# Designing a Minibinder for a DUF3168 Domain-Containing Protein

The target is a DUF3168 domain-containing protein from a Planctomycetaceae bacterium.

Target sequence: MSLATDIADAVVTELAHYAFSQDFEPKMLVLPDFSTEELETLRVSVVPGGVEIDQATRSSSKYTVTVSIGVQKRITGTPEETVATMGALVDEIADFLKSTDLSQFPAAQWHSLTNEPIYVPEHLSQKRTFTSVLSLKYLLFD

Starting minibinder, the first baseline: EDPLTADEIFMMQTLIEMAKEGSEDIEDDLEFLESFVERRSKRSDREAREALQAYLRELRRLYREQKARQ

Predicted structure:
Amino acid sequence: MSLATDIADAVVTELAHYAFSQDFEPKMLVLPDFSTEELETLRVSVVPGGVEIDQATRSSSKYTVTVSIGVQKRITGTPEETVATMGALVDEIADFLKSTDLSQFPAAQWHSLTNEPIYVPEHLSQKRTFTSVLSLKYLLFD
Amino acid sequence: EDPLTADEIFMMQTLIEMAKEGSEDIEDDLEFLESFVERRSKRSDREAREALQAYLRELRRLYREQKARQ
Repeated sequence: MSLATDIADAVVTELAHYAFSQDFEPKMLVLPDFSTEELETLRVSVVPGGVEIDQATRSSSKYTVTVSIGVQKRITGTPEETVATMGALVDEIADFLKSTDLSQFPAAQWHSLTNEPIYVPEHLSQKRTFTSVLSLKYLLFD
Repeated sequence: EDPLTADEIFMMQTLIEMAKEGSEDIEDDLEFLESFVERRSKRSDREAREALQAYLRELRRLYREQKARQ
């Protein structure tokens, strides 16, 4: 529990200190649930995920920690233009994180990243909202 | 260009030890280490790059030995 939140907080810190092509205030959230009004501003939510613990050696453990990042914004133009523009930002975030150490948690090493879904069609069609999710895995040995 | 940190060294040493103890996940660990070495080399000096390659070669060697016994 605290491991996942510590790593999620470290991810927030890295995102907050980098200059992306669009401005946002990253926040750690347990349950990101935004109103339509709140989504008029770009929202980047960092959500602690799971911790998988495996035996590494006879005297050490391997921790695989999952963190999710939700990127959401209400669309104001065509869905196609929004997906292209916001998708580029999502790619920036992914590229940044896969090559960035967690300065507040240096023992955790980036393992992998998945962007799924790239966007949620129902959110676009029914809520006029772009929603994309990045899933990160970090490895820690102890 | 940064030298390897104690945490990075511990991680790579642990992957090697896991392989020596007969890890069932050595193929996945090797894939991870290959990716890590590639990314980390970009900001490493010569000494660090040589160390990264040495750890990767050792894990590859252990992987091949494991497969040869199966």

The structures described here are computed models, and every stated effect on binding likewise comes from a computed interface score, not from an experiment.

## 1. R39->Q

Problem: R39 sits in the binder's second helix. Its side chain hydrogen-bonds to the backbone of the target's W110 and lies against that residue. Glutamine is polar but uncharged, and shorter. Would the R39->Q mutant be a stronger or a weaker candidate for binding the target?

Solution: Weaker, the model predicts, so the starting design remains the baseline. Q39 makes no lasting contact with the target, and the salt bridge between the binder's D29 and the target's K62 disappears as well. A likely reason is that glutamine is too short to replace what arginine does at W110.

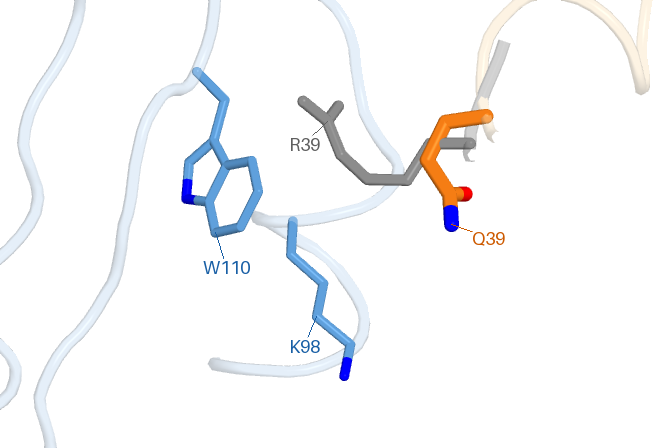
Close-up of R39->Q with the target's K98 and W110; the old side chain is gray, the new one orange and the target's residues blue. Only one of the repeated predictions is pictured each time, with dashes for its possible hydrogen bonds; a bond that most other predictions lack is treated as absent in the text.

## 2. E21->R

Problem: E21 lies toward the end of the binder's first helix. It touches the target's T57, and its side chain hydrogen-bonds to the backbone of R58. The mutation swaps a negative charge for a positive one. True or false: the E21->R mutant is predicted to bind the target less tightly than the baseline does.

Solution: False; predicted binding is roughly equal, and the baseline stays. R21 loses both contacts and ends up near the target's R58, which carries the same charge. That looks unfavourable on paper, yet the prediction hardly moves. Perhaps E21's contacts contribute little in this design.

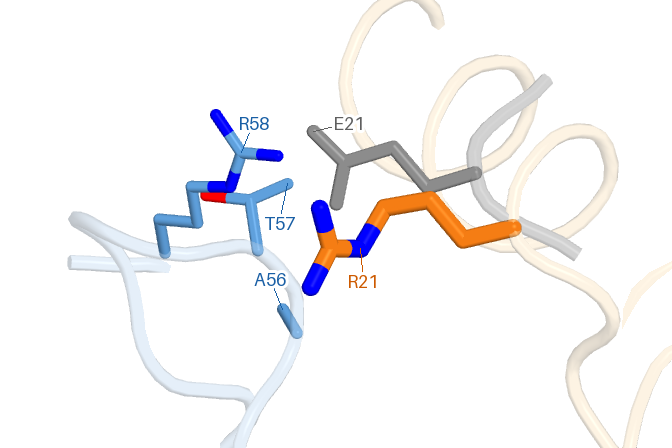
Close-up of E21->R with the target's A56, T57 and R58.

## 3. E21->D

Problem: The same position gets a gentler mutation. Aspartate keeps glutamate's negative charge but is one carbon shorter. E21 still starts from its contact with the target's T57 and its hydrogen bond to the backbone of R58. Could E21->D cost the binder some of its predicted grip on the target?

Solution: No, the predicted grip stays about as it was, and so does the baseline. D21 holds no lasting contact with the target, probably because its side chain is too short. As with arginine here, losing the contacts of E21 has no clear predicted cost.

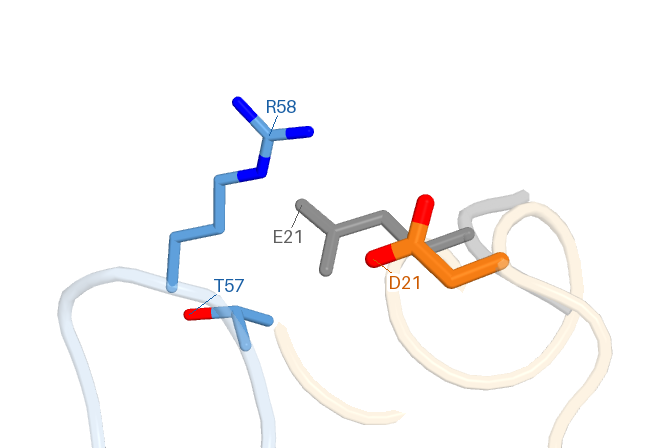
Close-up of E21->D with the target's T57 and R58.

## 4. L15->I

Problem: L15 is in the middle of the binder's first helix, where its greasy side chain rests on the target's F141. Isoleucine has the same atoms in a different arrangement, branching right beside the backbone. Does L15->I favour binding or disfavour it?

Solution: It strongly disfavours binding, according to the prediction, and the baseline is kept. The model finds no placement of this mutant that can be trusted, so there are no new contacts to read. Since size and greasiness are nearly unchanged, the shape of the side chain is the likeliest culprit.

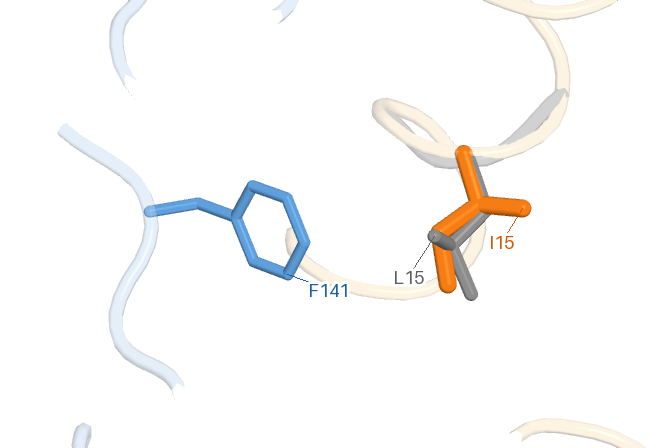
Close-up of L15->I with the target's F141, the mutant being laid onto the earlier design's pose.

## 5. D7->W

Problem: D7 lies near the start of the binder's first helix and touches the target's A107, in a loop. Tryptophan replaces this small, charged side chain with a large aromatic one. Is predicted binding to the target preserved, improved, or reduced following D7->W?

Solution: Reduced, by the model's estimate, so the baseline does not change. W7 actually touches more of the target, reaching P106 as well as A107. Extra contact therefore doesn't guarantee a better prediction. The bulk of tryptophan may be poorly accommodated here, though the contacts themselves don't show why.

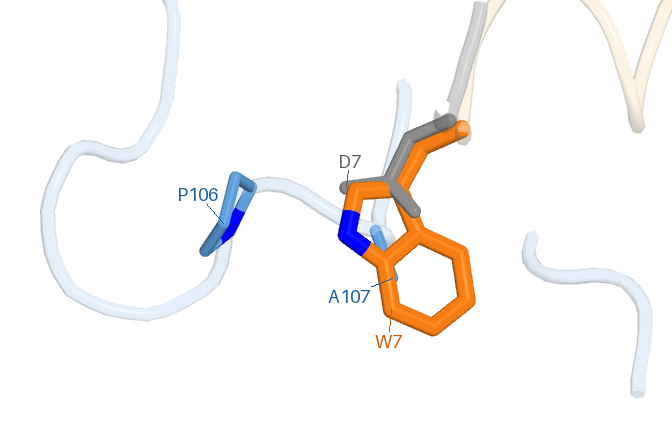
Close-up of D7->W with the target's P106 and A107.

## 6. M18->A

Problem: M18, in the binder's first helix, lies against the target's A56 and F141. Alanine cuts its long, flexible side chain down to a single methyl group. Would the M18->A mutant be a stronger or a weaker candidate for binding the target?

Solution: Stronger, it seems from the prediction, and M18->A is carried into the new baseline. A18 itself makes only slight contact with A56 and T57. Elsewhere, the binder's D7 now reaches the target's P106 and D25 forms a salt bridge with K62, while M11 gives up its contact with Q109. A plausible reading is that a small residue at position 18 lets the surrounding interface settle better.

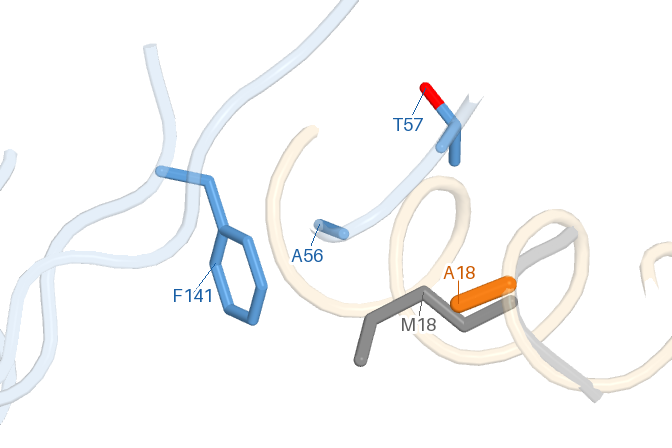
Close-up of M18->A with the target's A56, T57 and F141.

## 7. A18->E

Problem: In the baseline, A18 sits lightly by the target's A56 and T57. Glutamate would add both length and a negative charge at this point on the first helix. True or false: the A18->E mutant is predicted to bind the target less tightly than the baseline does.

Solution: True, it is predicted to bind far less tightly, and A18 stays in the baseline. No reliable placement comes out of the model, so the fate of E18 can't be described. The likely trouble is a bulkier, charged side chain where a small, greasy one had fitted.

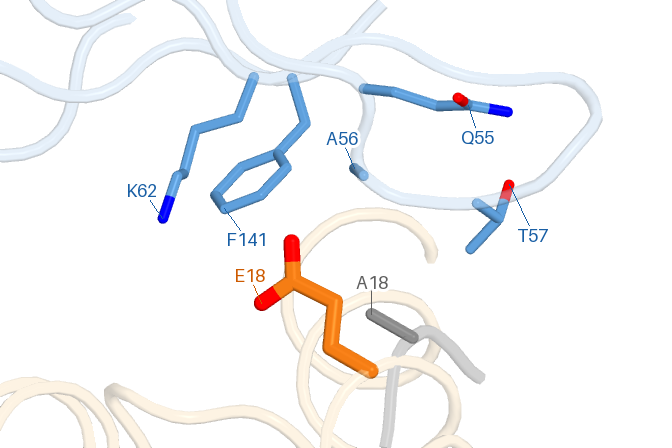
Close-up of A18->E with the target's Q55, A56, T57, K62 and F141.

## 8. R39->K

Problem: R39 in the second helix now lies against the target's K98 and W110, and its side chain still hydrogen-bonds to the backbone of W110. Lysine keeps the positive charge but lacks arginine's broad, flat end group. Could R39->K cost the binder some of its predicted grip on the target?

Solution: Yes, the predicted grip loosens greatly, and the baseline keeps its arginine. The binder is modelled in a different pose, in which K39 has no lasting contact with the target. Glutamine also fared worse here, so the inference is that positive charge alone can't stand in for arginine's larger, flatter side chain.

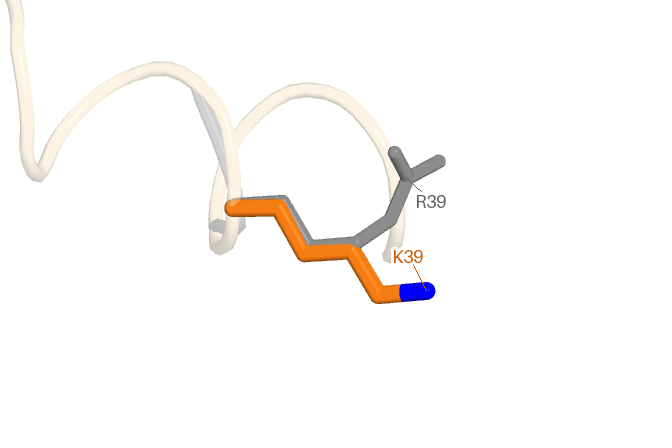
Close-up of R39->K, with the old binder laid onto the new pose; no target residue is close enough to be drawn.

## 9. D7->N

Problem: Position 7 returns, this time with a mutation that barely alters size. In the baseline, D7 touches the target's P106 and A107. Asparagine has nearly the same shape as aspartate but no charge. Does D7->N favour binding or disfavour it?

Solution: It favours binding, the model predicts, and D7->N joins the baseline. N7 keeps its contact with A107 but not the one with P106. Meanwhile the binder's M11, F32 and F36 all come to rest on the target's Q109. Removing a charge that has no partner in this spot is the probable benefit.

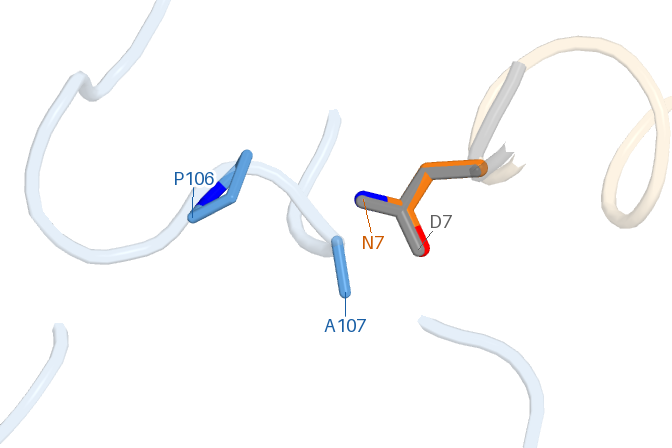
Close-up of D7->N with the target's P106 and A107.

## 10. E1->Q/D25->Q

Problem: Two mutations arrive together, each trading a negative charge for a neutral amide. E1, in the loose start of the chain, has no lasting contact with the target. D25, in the loop between the first two helices, forms a salt bridge with the target's K62. Is predicted binding preserved, improved, or reduced following E1->Q/D25->Q?

Solution: Improved, in the model's view, and both mutations enter the baseline. Q1 still touches nothing. Q25 exchanges the salt bridge for a hydrogen bond to K62 and also lies against the target's D54. Glutamine may suit this spot because it can sit beside negative D54 without repelling it, but the pair was tested only as a pair, so neither mutation can claim the gain.

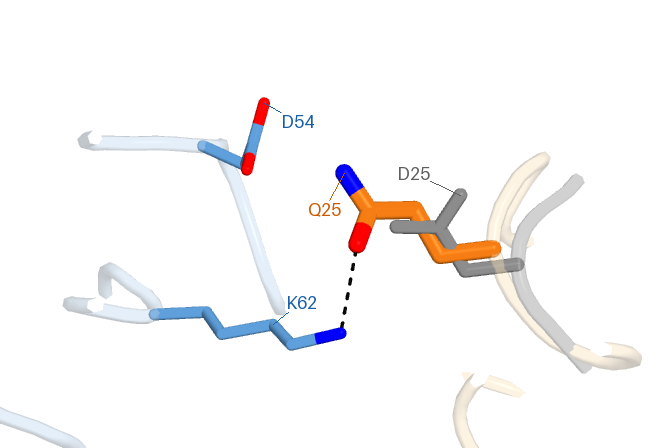
Close-up of D25->Q with the target's D54 and K62.

## 11. D28->E

Problem: D28 is at the beginning of the binder's second helix and has no lasting contact with the target. Glutamate carries the same charge on a side chain one carbon longer. Would the D28->E mutant be a stronger or a weaker candidate for binding the target?

Solution: Neither; it is predicted to be about equivalent, and the baseline stands. E28 doesn't reach the target either, although the binder's E17 picks up a contact with T57. A small change of length away from the interface would be expected to matter little.

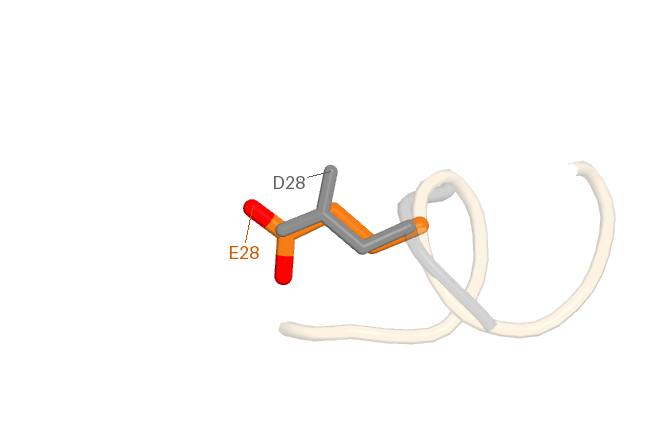
Close-up of D28->E; no target residue is close enough to be drawn.

## 12. R60->E

Problem: R60 belongs to the binder's third helix and makes no lasting contact with the target. The mutation reverses its charge completely. True or false: the R60->E mutant is predicted to bind the target less tightly than the baseline does.

Solution: False; predicted binding is roughly equal, and the baseline is unchanged. E60 is as far from contact as R60 was. Even a reversed charge probably has little influence when the residue lies outside the interface.

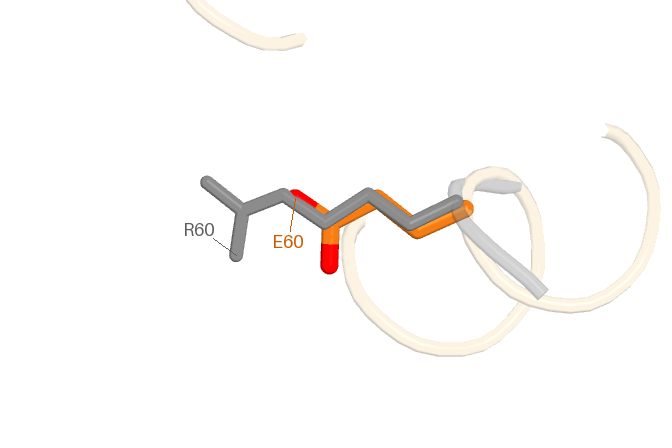
Close-up of R60->E; no target residue is close enough to be drawn.

## 13. E17->R/E21->L

Problem: Both positions are in the first helix. E17 only grazes the target's T57, while E21 touches T57 and R58 and hydrogen-bonds through its side chain to the backbone of R58. The mutant puts a positive charge at 17 and a greasy side chain at 21. Could E17->R/E21->L cost the binder some of its predicted grip on the target?

Solution: Yes, the predicted grip loosens greatly, and neither mutation is kept. R17 still grazes T57, and L21 touches T57 but has lost the hydrogen bond. The binder's D28 gains a salt bridge with K62 and a hydrogen bond to H111, while N7 leaves P106 and F36 leaves Q109. These mixed changes don't clearly explain so large a drop, and the pair can't be separated.

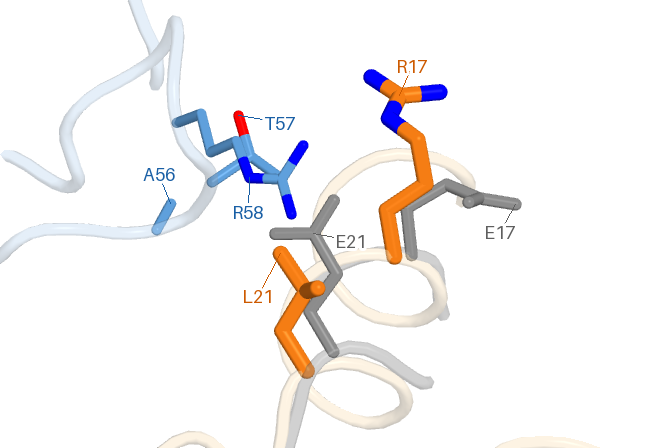
Close-up of E17->R/E21->L with the target's A56, T57 and R58.

## 14. Q13->D/D29->N

Problem: Q13, in the first helix, has no lasting contact with the target. D29, in the second, forms a salt bridge with the target's K62. One mutation adds a negative charge and the other removes one. Does Q13->D/D29->N favour binding or disfavour it?

Solution: Neither, it seems; the prediction is about level and the baseline remains. D13 touches nothing, and N29 keeps a hydrogen bond to K62. The binder's E17 gains T57, while A18 loses A56 and F32 loses Q109. The surviving hydrogen bond may make up for the lost salt bridge, though an effect of Q13->D could be hidden in the total.

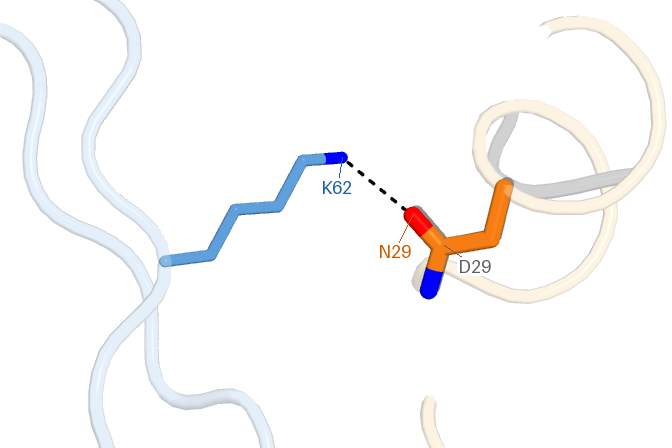
Close-up of D29->N with the target's K62.

## 15. N7->Y

Problem: N7 now touches the target's P106 and A107 from the first helix. Tyrosine is much larger and aromatic, with a hydroxyl group at its tip. Is predicted binding to the target preserved, improved, or reduced following N7->Y?

Solution: Reduced, the model suggests, and asparagine stays in the baseline. Y7 keeps A107, and its side chain gains hydrogen bonds to the backbone of A107 and F141. In exchange, its contact with P106 goes, as does that between the binder's R39 and the target's K98. Like tryptophan before it, tyrosine is probably too bulky for this position, whatever new contacts it finds.

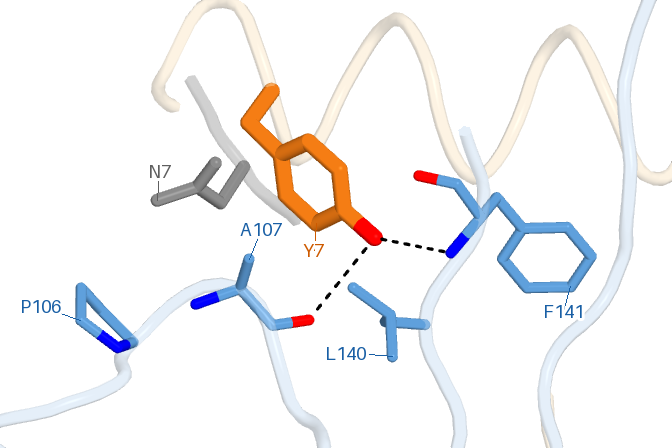
Close-up of N7->Y with the target's P106, A107, L140 and F141.

## 16. F10->V/F32->Q

Problem: Two aromatic residues change at once. F10, in the first helix, rests on the target's F141; F32, in the second, rests on Q109, H111 and L139. Valine is smaller but still greasy, while glutamine is polar. Would the F10->V/F32->Q mutant be a stronger or a weaker candidate for binding the target?

Solution: Much weaker, by prediction, so both phenylalanines stay in the baseline. The model offers no dependable placement, and the new contacts remain unknown. Losing two large aromatic surfaces together is a reasonable explanation, but the test doesn't show which loss matters more.

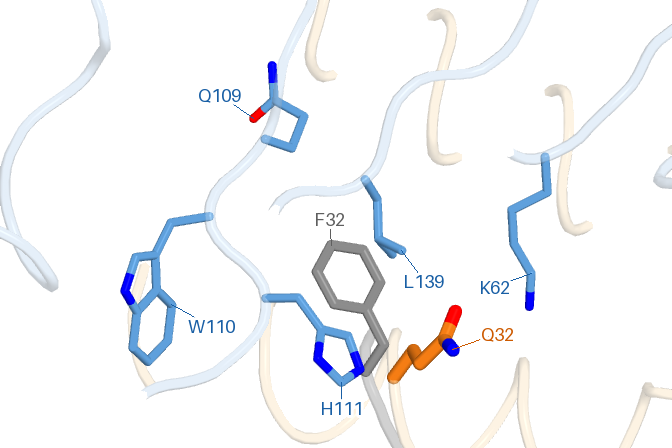
Close-up of F32->Q with the target's K62, Q109, W110, H111 and L139.

## 17. A18->M

Problem: This mutation restores the starting design's methionine at position 18, but in the present baseline, where A18 lies against the target's A56. True or false: the A18->M mutant is predicted to bind the target less tightly than the baseline does.

Solution: True, it is predicted to bind far less tightly, and alanine is retained. M18 touches both A56 and F141, but contacts are lost around it: the binder's N7 with P106, E21 with R58, and Q25 with D54. The larger side chain probably crowds this spot, in keeping with the earlier results at position 18.

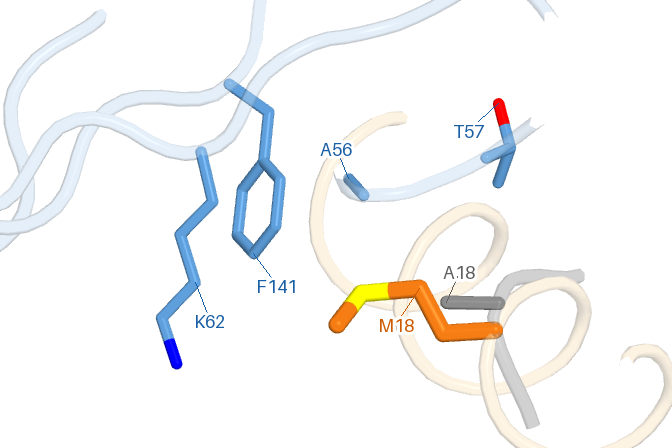
Close-up of A18->M with the target's A56, T57, K62 and F141.

## 18. Q25->I

Problem: Q25, in the loop after the first helix, lies against the target's D54 and hydrogen-bonds to K62. Isoleucine is greasy and has no polar group in its side chain. Could Q25->I cost the binder some of its predicted grip on the target?

Solution: Yes, the predicted grip loosens, and glutamine remains. I25 makes no lasting contact. The binder's E17 does gain T57, and the side chain of S23 hydrogen-bonds to the backbone of A56, but the prediction still falls. A greasy side chain is likely a poor match for the charged pair D54 and K62.

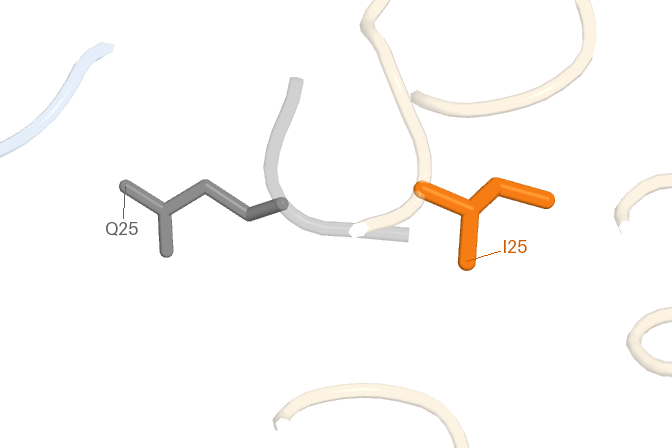
Close-up of Q25->I, with the old binder laid onto the new pose; no target residue is close enough to be drawn.

## The best design overall

The best design is the baseline that carries E1->Q, D7->N, M18->A and D25->Q. It is predicted to bind far better than the starting design, and its modelled interface is a confident one.

Final sequence: QDPLTANEIFMMQTLIEAAKEGSEQIEDDLEFLESFVERRSKRSDREAREALQAYLRELRRLYREQKARQ

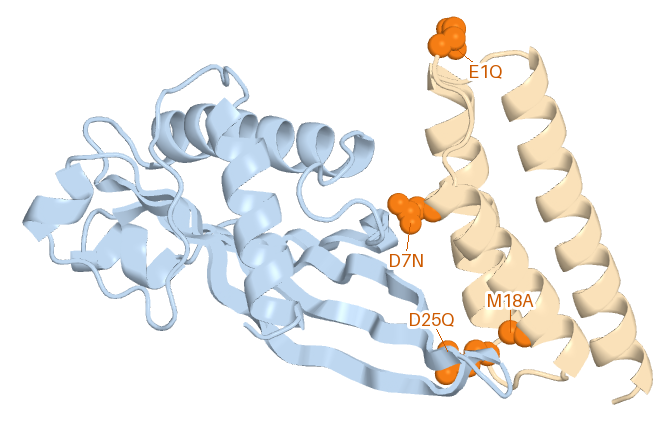
The whole final complex, with the target in pale blue, the binder in pale orange and the side chains that differ from the start shown as orange spheres.

## What this target wants from a binder

The predictions favour a greasy face on the binder's first helix, with F10, M11, T14 and L15 gathered on the target's F141. L15 tolerates not even isoleucine. From the second helix, F32 covers Q109, H111 and L139; F10 and F32 were only changed together, so their separate worth is unsettled.

Position 18 calls for something small: alanine is preferred to methionine and glutamate. Position 7, beside P106 and A107, favours compact, uncharged asparagine over aspartate, and large aromatic side chains there are best avoided.

R39 should stay arginine, since neither glutamine nor lysine replaces it beside K98 and W110. Near K62 and D54, a polar side chain suits position 25 better than a greasy one, although the gain from glutamine came alongside E1->Q. At position 29, a partner for K62 seems useful, and asparagine may serve as well as aspartate.

Position 21 accepts arginine or aspartate in the starting design, while leucine is doubtful, having been tried only with E17->R. Mutations at 28 and 60, which don't touch the target, change little. Above all, the predictions warn against counting contacts: bulky side chains at 7 and 18 gain some and still fare worse.